# Fitting an antibody Fv to an anti-anti-sigma factor

How do you cover a hydrophobic patch that has glutamates on one side and lysines on the other? That was the problem at this mostly helical site on a bacterial anti-anti-sigma factor, since burying nonpolar surface tends to pay while burying an unpaired charge is costly. Every structure and effect reported here came from computation, and none was measured.

Target sequence: MADTFQVTVRKEPNYAVLYTDGYINNTGGEKIAQECYKMLDEGIKNFILNLAKSPIVNSVGIAVLIELIERVREDGEKVIFCNCTPVISKTFKIMGLTQYAELYNDEKEAVAHIHS

Starting Fv: VH: DVQLQESGPSLVKPSQTLSLTCSVTGDSIRRHLWSWIRKFPGNRLEYMGYVFSPRFPIYNPSLKSRISITRDTSKNQYYLDLNSVTTEDTATYYCANFDLDYWGQGTLVTVSA VL: DIVLTQSPATLSVTPGNSVSLSCRASQSDDNNLHWYQQKSHESPRLLIKFVSELVSGIPSRFSGSGSGTDFTLSINSVETEDFGMYFCQQYDNGIATFGGGTKLEIK

Computed backbone of the complex, before any changes:
Amino acid sequence: MADTFQVTVRKEPNYAVLYTDGYINNTGGEKIAQECYKMLDEGIKNFILNLAKSPIVNSVGIAVLIELIERVREDGEKVIFCNCTPVISKTFKIMGLTQYAELYNDEKEAVAHIHS
Amino acid sequence: DVQLQESGPSLVKPSQTLSLTCSVTGDSIRRHLWSWIRKFPGNRLEYMGYVFSPRFPIYNPSLKSRISITRDTSKNQYYLDLNSVTTEDTATYYCANFDLDYWGQGTLVTVSA
Amino acid sequence: DIVLTQSPATLSVTPGNSVSLSCRASQSDDNNLHWYQQKSHESPRLLIKFVSELVSGIPSRFSGSGSGTDFTLSINSVETEDFGMYFCQQYDNGIATFGGGTKLEIK
């Protein structure tokens, strides 16, 4: 069950969208980060994390995502989130991540932000 | 399996900087969010803040201008610096993870002339 | 700004009896309420997370309940090792707020 976490990727010329499916714990966060680091090395500088199929996240998973955000801000441009479930949105707020992360309601809004 | 241990001085003079170290074993410090908490005489707990990233710590507003929490991933340690201490800063200082389910043993710091 | 008010400040009990400790939050934030025990000369220990989720290794005589702004920690048949301080706690924007605590002592 814990090893059913999946990430699928849609690449575009100047950004990529990652579709996560499952629990964003340490393992889930690492899988997201590894995909982003690989694409960052390939020259993609903007990443959208579409969390529609991730029902929950824990503090260890968030720590991995923070490191990812910092790495991309340093070597690329940005990481942004969309389609957060109510549970994930609450977790981000409780932990103060909303002070640092860019969150959008859906993928269309997230893509529009990258183009602006 | 994660273990935390505070270290630093037990006595600090007023107006000095209180500096404490938390040594972490059992996992990499970069995989967790790490906090400092203190307990005053009279059993009041105060959350001091946590390090979110090197550039974006989250501090209790009551300590904002005096506190710094930093980390060194190569030593697997994180640190508390509290500037301009007074006797009101006398407390037992704990390091802990963000979820507050792993705590160090605590270290009593007395601020006295 | 969250304020957590715990009552009573001190609760005296004979071992074997059951007790309830109260925590009232100034703002409603269901399931964002946690309970800690701290015995003399020890670090705080997490007992209950998310109002009612008993932490692994904590005796089943501990339970939590409540919703909205009113929360309760219950200890069924208090044992001598249960005496000490009990704190409730919530998070807001990355900052933990603790209640003032309840001292559980032998009657």

Numbering runs sequentially along each chain, without an antibody numbering scheme. Binder residues are labelled heavy or light, and the rest belong to the target. Each replacement was made on the baseline, meaning the best design at that point.

## Trial 1: heavy Phe56Lys

In CDR-H2, the ring of heavy Phe56 lay against target Glu70 and Tyr100. It would seem that lysine left the predicted affinity far lower, and the baseline stood.

The variant could not be placed reliably on the target. A flexible, charged chain was presumably a poor substitute for a flat surface beside Tyr100.

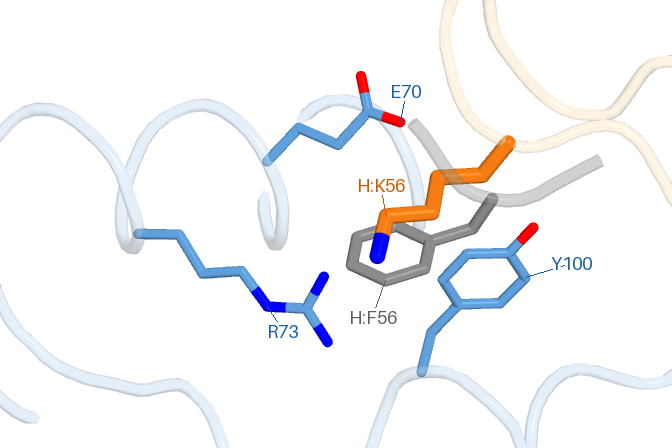
Heavy Phe56Lys, with the old side chain in gray, the new one in orange, and target Glu70, Arg73 and Tyr100 in blue. Each close-up shows one of several predicted models, with close polar atoms joined by dashes; a bond that most other predictions lack is treated as absent in the text.

## Trial 2: light Asn93Met

Light Asn93, in CDR-L3, used its backbone to hydrogen-bond to target Gln99 and to the backbone of target Lys93. Probably, methionine left the modelled binder holding on less tightly, so it was dropped.

The Gln99 bond survived, and heavy Arg55 reached Glu70. At target Lys93, methionine packing replaced the backbone bond, and the salt bridge from light Asp92 disappeared. The added packing likely failed to repay two polar interactions.

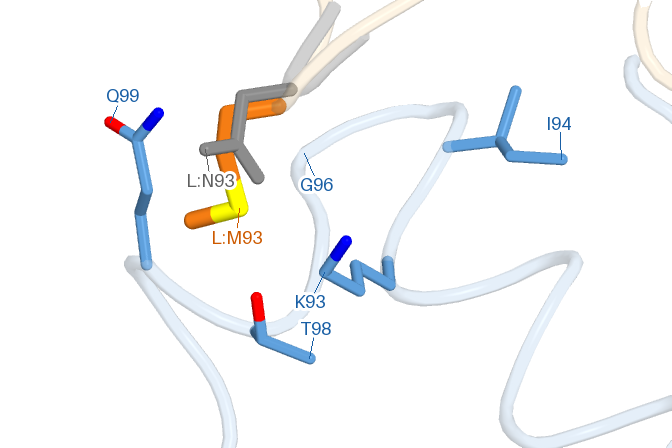
Light Asn93Met beside target Lys93, Ile94 and Gln99.

## Trial 3: heavy Phe56Asn

This replacement put a small, neutral amide where the ring had met Glu70 and Tyr100. Carrying it, the binder was predicted to be impaired relative to the baseline, which stayed in place.

Asparagine hydrogen-bonded to the Ala63 backbone, and heavy Leu33 picked up Ser59. However, heavy Arg30 lost Glu67, heavy Phe52 lost Ile66, and heavy Ser53 lost Glu70. Together with the lysine result, this suggested that the ring helped seat the whole loop.

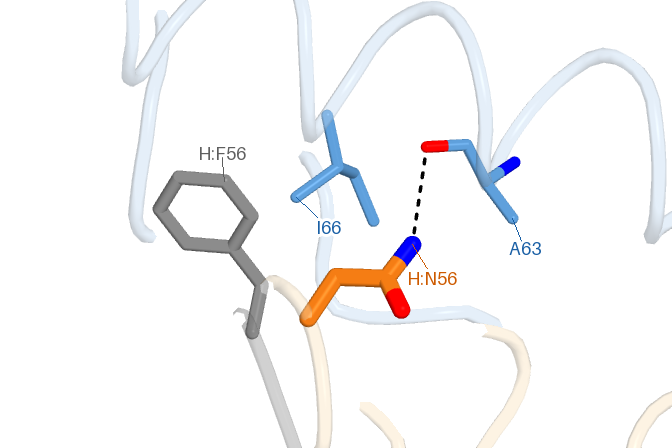
Heavy Phe56Asn near target Ala63 and Ile66, with the old binder laid onto the new pose.

## Trial 4: heavy Phe52Trp

Heavy Phe52, also in CDR-H2, rested on target Ile66. Here's my read of the prediction for tryptophan: probably a loss in affinity. Phenylalanine stayed.

The larger ring covered Ala63, Ile66 and Glu67, but light Asp92 lost its salt bridge to target Lys93. Extra bulk may have nudged the Fv enough to spoil the fit elsewhere.

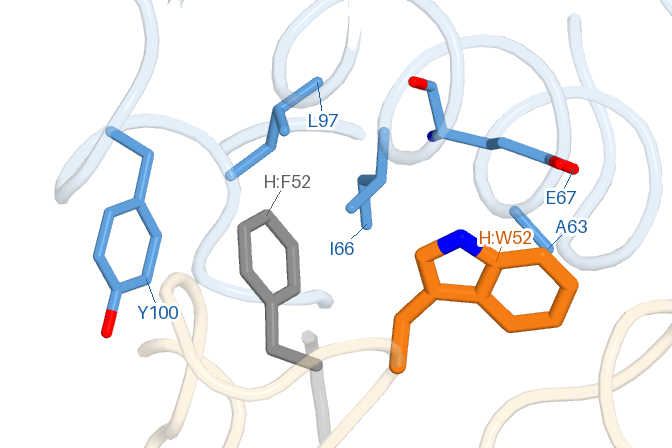
Heavy Phe52Trp among target Ala63, Ile66 and Glu67.

## Trial 5: heavy Leu33Ile

In CDR-H1, heavy Leu33 touched target Ala63 and Ile66. With isoleucine in place, the modelled binder plausibly bound worse, and the replacement was discarded.

Isoleucine reached only Ala63. Heavy Arg55 gained contact with Glu70, while heavy Ile58 left Gly96 and light Asn93 lost its backbone bond to target Lys93. Because these side chains are isomers, I suspected shape: isoleucine branches closer to the backbone.

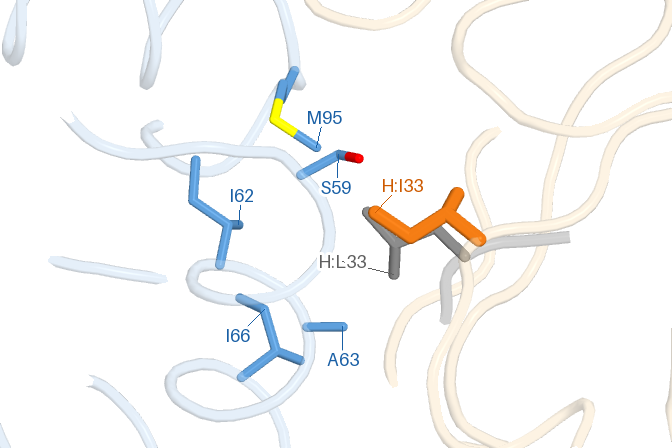
Heavy Leu33Ile facing target Ser59, Ala63 and Ile66.

## Trial 6: heavy Ser53Trp

Heavy Ser53 hydrogen-bonded from CDR-H2 to target Glu70. In the tryptophan mutant, computed binding was diminished, so serine remained.

The indole lay against Glu67 and Glu70 without that bond. Heavy Phe56 lost Glu70, and heavy Pro57 and heavy Ile58 both lost Tyr100. The likely cost was a missing polar partner, compounded by displaced neighbours.

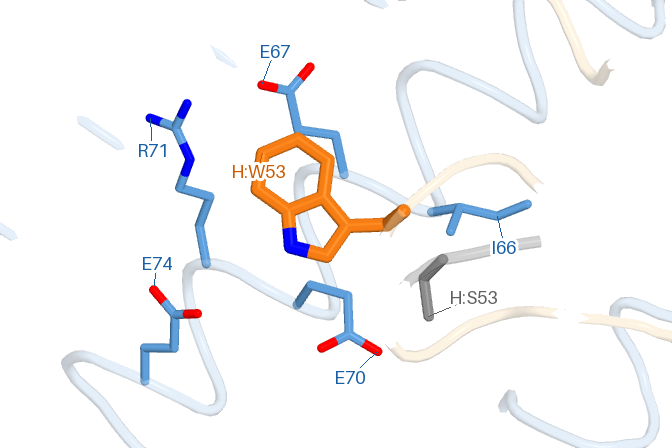
Heavy Ser53Trp alongside target Glu67, Glu70 and Arg71.

## Trial 7: light Gly94Leu

Light Gly94, in CDR-L3, made a backbone-to-backbone hydrogen bond with target Ile94. It would seem that leucine left the expected affinity much lower, and it was not kept.

No dependable arrangement of the complex emerged. Glycine permits close approaches and backbone angles that other residues resist, and either could have mattered here.

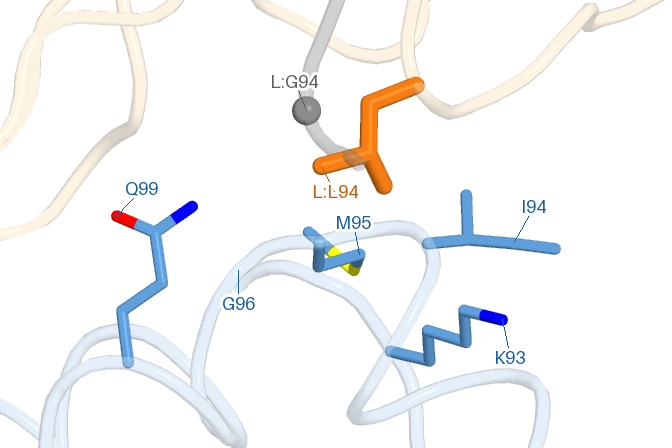
Light Gly94Leu with target Ile94, Met95 and Gly96.

## Trial 8: light Asp30Ser

The backbone of light Asp30, in CDR-L1, hydrogen-bonded to target Lys90. Probably, serine left the modelled Fv binding about as tightly, and the baseline was retained.

Serine only grazed Lys90. The original bond may have mattered little because light Asp29 still supplied that lysine with a salt bridge.

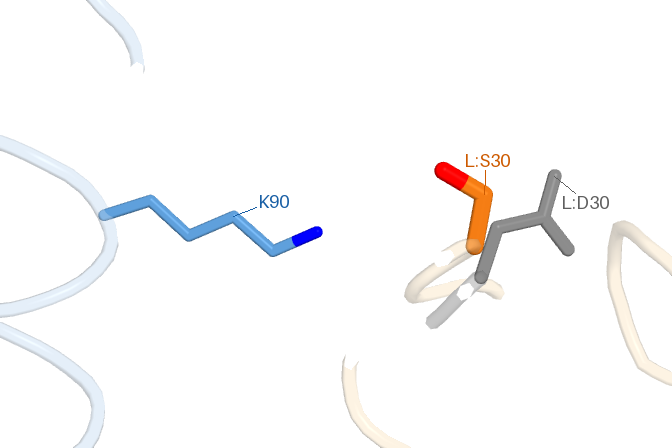
Light Asp30Ser next to target Lys90.

## Trial 9: heavy Arg30Asn

Heavy Arg30, in CDR-H1, formed a salt bridge with target Glu67. Carrying asparagine, the binder was impaired in predicted binding, so the baseline kept arginine.

The shorter, neutral side chain merely brushed Ala63. A new bridge from heavy Arg55 to Glu70 apparently did not compensate, suggesting that the location of a charge pair mattered.

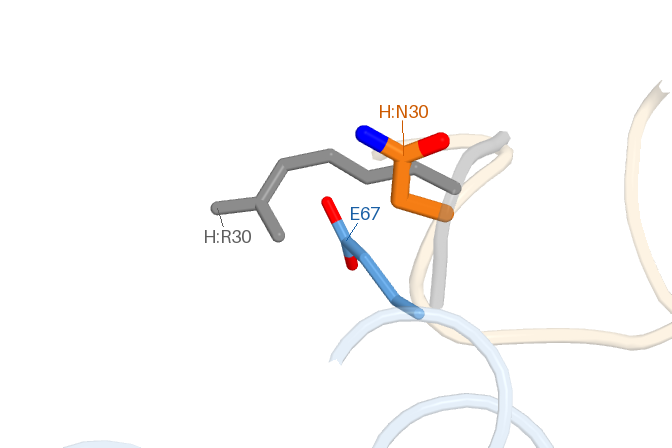
Heavy Arg30Asn near target Glu67.

## Trial 10: light Tyr91Arg

Light Tyr91, in CDR-L3, sat against target Ile94. My read of the prediction for arginine: probably a gain in affinity. This variant became the baseline.

Arginine also lay against Ile94, as its hydrocarbon stem allows, and formed no salt bridge with the target. The contacts did not explain the gain.

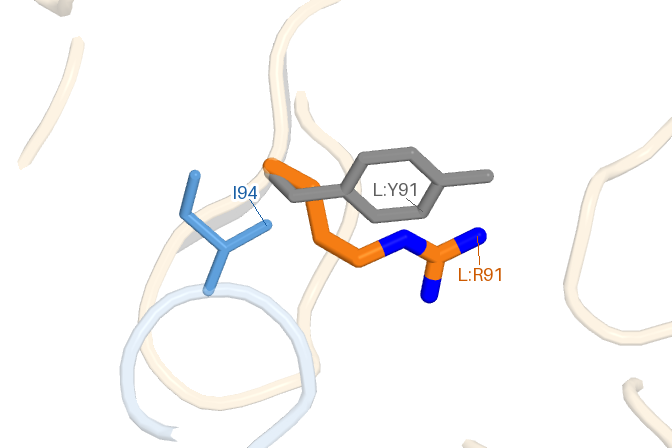
Light Tyr91Arg beside target Ile94.

## Trial 11: light Gly94Phe

An aromatic side chain now replaced the glycine whose backbone bonded to that of target Ile94. With phenylalanine in place, the modelled binder plausibly bound far worse, and glycine stayed.

As with leucine, the complex had no trustworthy placement. Two differently shaped hydrophobes giving the same result pointed to limited room or a need for glycine's backbone geometry.

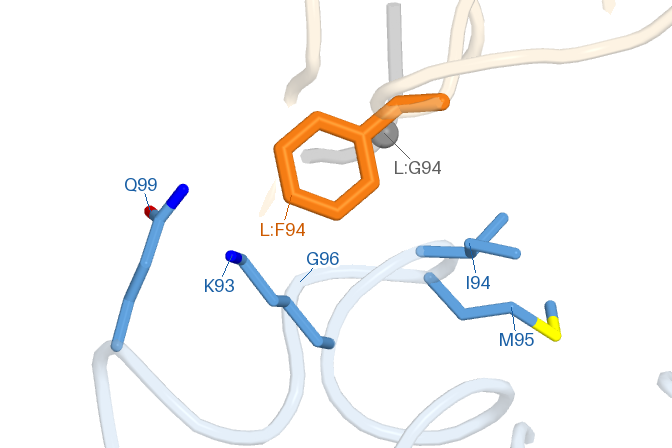
Light Gly94Phe with target Lys93, Ile94 and Gln99.

## Trial 12: heavy Phe52Pro

In this baseline, heavy Phe52 spanned target Ala63, Ile66 and Glu67. In the proline mutant, predicted binding was sharply diminished, and the variant was set aside.

Proline touched only Ile66, and heavy Asp99 lost its hydrogen bond to Ser59. Heavy Leu33 gained Ser59, while new backbone bonds linked heavy Arg55 to Glu70 and light Asn93 to target Ile94. Those probably could not offset a lost ring and a constrained loop. With tryptophan also disfavored, phenylalanine looked well sized.

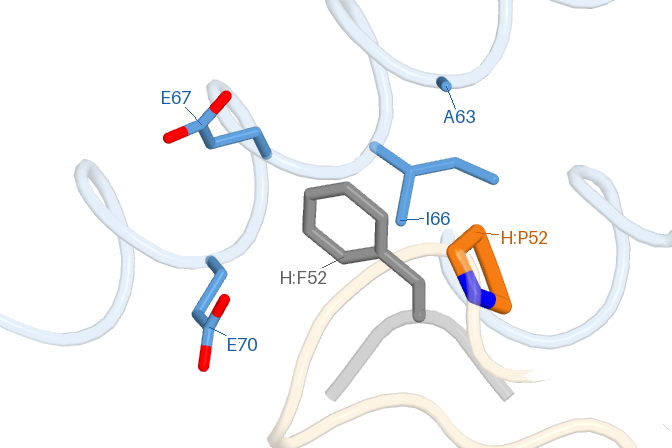
Heavy Phe52Pro facing target Ala63, Ile66, Glu67 and Glu70.

## Trial 13: heavy Leu33Ser

Heavy Leu33 by now touched just target Ala63. It would seem that serine left the computed affinity far lower, so leucine was retained.

The binding geometry was too uncertain to assign contacts. Given the isoleucine result, leucine's shape and nonpolar bulk may have supported the surrounding loops as well as touching the target.

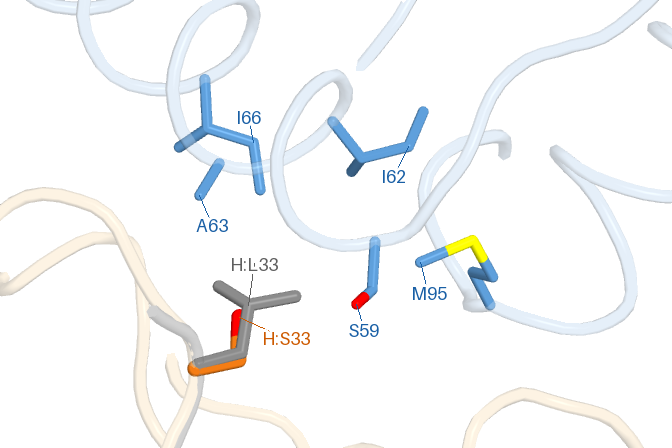
Heavy Leu33Ser near target Ala63, Ile66 and Met95, with the variant laid onto the earlier design's pose.

## Trial 14: heavy Pro57Leu

Heavy Pro57, in CDR-H2, hydrogen-bonded through its backbone to target Tyr100. Probably, leucine left the modelled Fv binding more tightly, and it joined light Tyr91Arg in the baseline.

The backbone bond persisted. Heavy Arg31 added a salt bridge to Glu67, while heavy Leu33 lost Ala63. Releasing proline's ring constraint may have let the heavy loops settle better against the acidic helix.

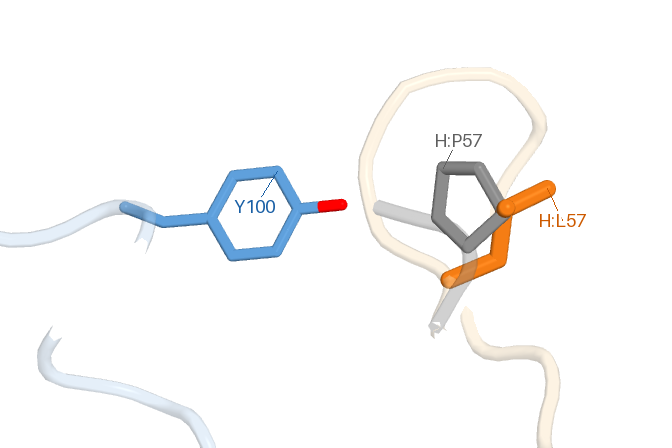
Heavy Pro57Leu next to target Tyr100.

## Trial 15: heavy Ser53Ala

This replacement removed the hydroxyl from heavy Ser53, the hydrogen-bond partner of target Glu70. Carrying alanine, the binder was predicted to be impaired relative to the baseline, which stood.

Alanine made no consistent target contact, and heavy Phe52 lost a contact with Glu70, although heavy Leu33 regained Ala63. Since small and large replacements both fared worse, the hydroxyl itself likely mattered.

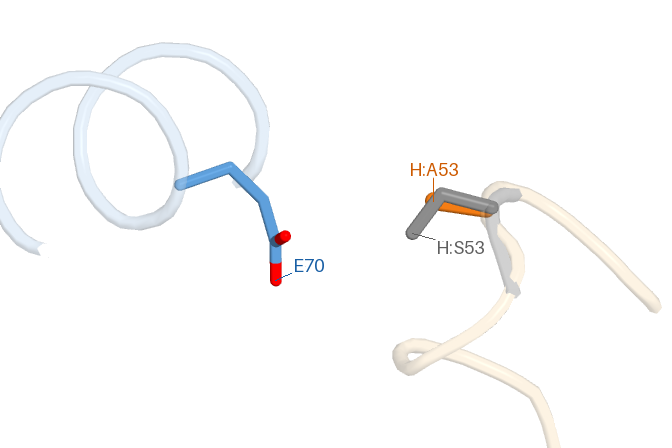
Heavy Ser53Ala beside target Glu70.

## The resulting design and what the target wants

The best design was light Tyr91Arg + heavy Pro57Leu. It had a confidently modelled interface and was predicted to bind far better than the starting Fv.

Final Fv: VH: DVQLQESGPSLVKPSQTLSLTCSVTGDSIRRHLWSWIRKFPGNRLEYMGYVFSPRFLIYNPSLKSRISITRDTSKNQYYLDLNSVTTEDTATYYCANFDLDYWGQGTLVTVSA VL: DIVLTQSPATLSVTPGNSVSLSCRASQSDDNNLHWYQQKSHESPRLLIKFVSELVSGIPSRFSGSGSGTDFTLSINSVETEDFGMYFCQQRDNGIATFGGGTKLEIK

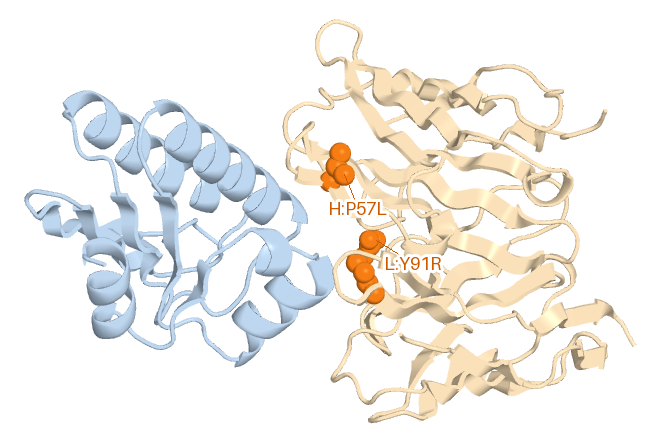
The whole final complex, with the target pale blue, the binder pale orange, and light Tyr91Arg + heavy Pro57Leu as orange spheres.

Over the hydrophobic patch, the predictions favored phenylalanines at heavy 52 and 56, together covering Ala63, Ile66 and Tyr100. On the acidic side, they favored arginine at heavy 30 for Glu67 and serine at heavy 53 for Glu70. Leucine was preferred at heavy 33 and 57, perhaps for loop shape. Around target Ile94, the preferred residues were arginine at light 91 and glycine at light 94, with light Asn93 making backbone bonds nearby.

Light Asp29 and light Asp92 paired with the target's lysines, and heavy Arg31 with its glutamates. Heavy Tyr50, Phe98 and Asp99 engaged the surface around target Ser59 and Met95. None of these was replaced, so their individual contributions remained untested.

The predictions argued against polar replacements at heavy 33 or 56, tryptophan or proline at heavy 52, removing the hydroxyl at heavy 53, and bulk at light 94. They favored keeping the existing hydrogen bonds and salt bridges over trading them for extra packing.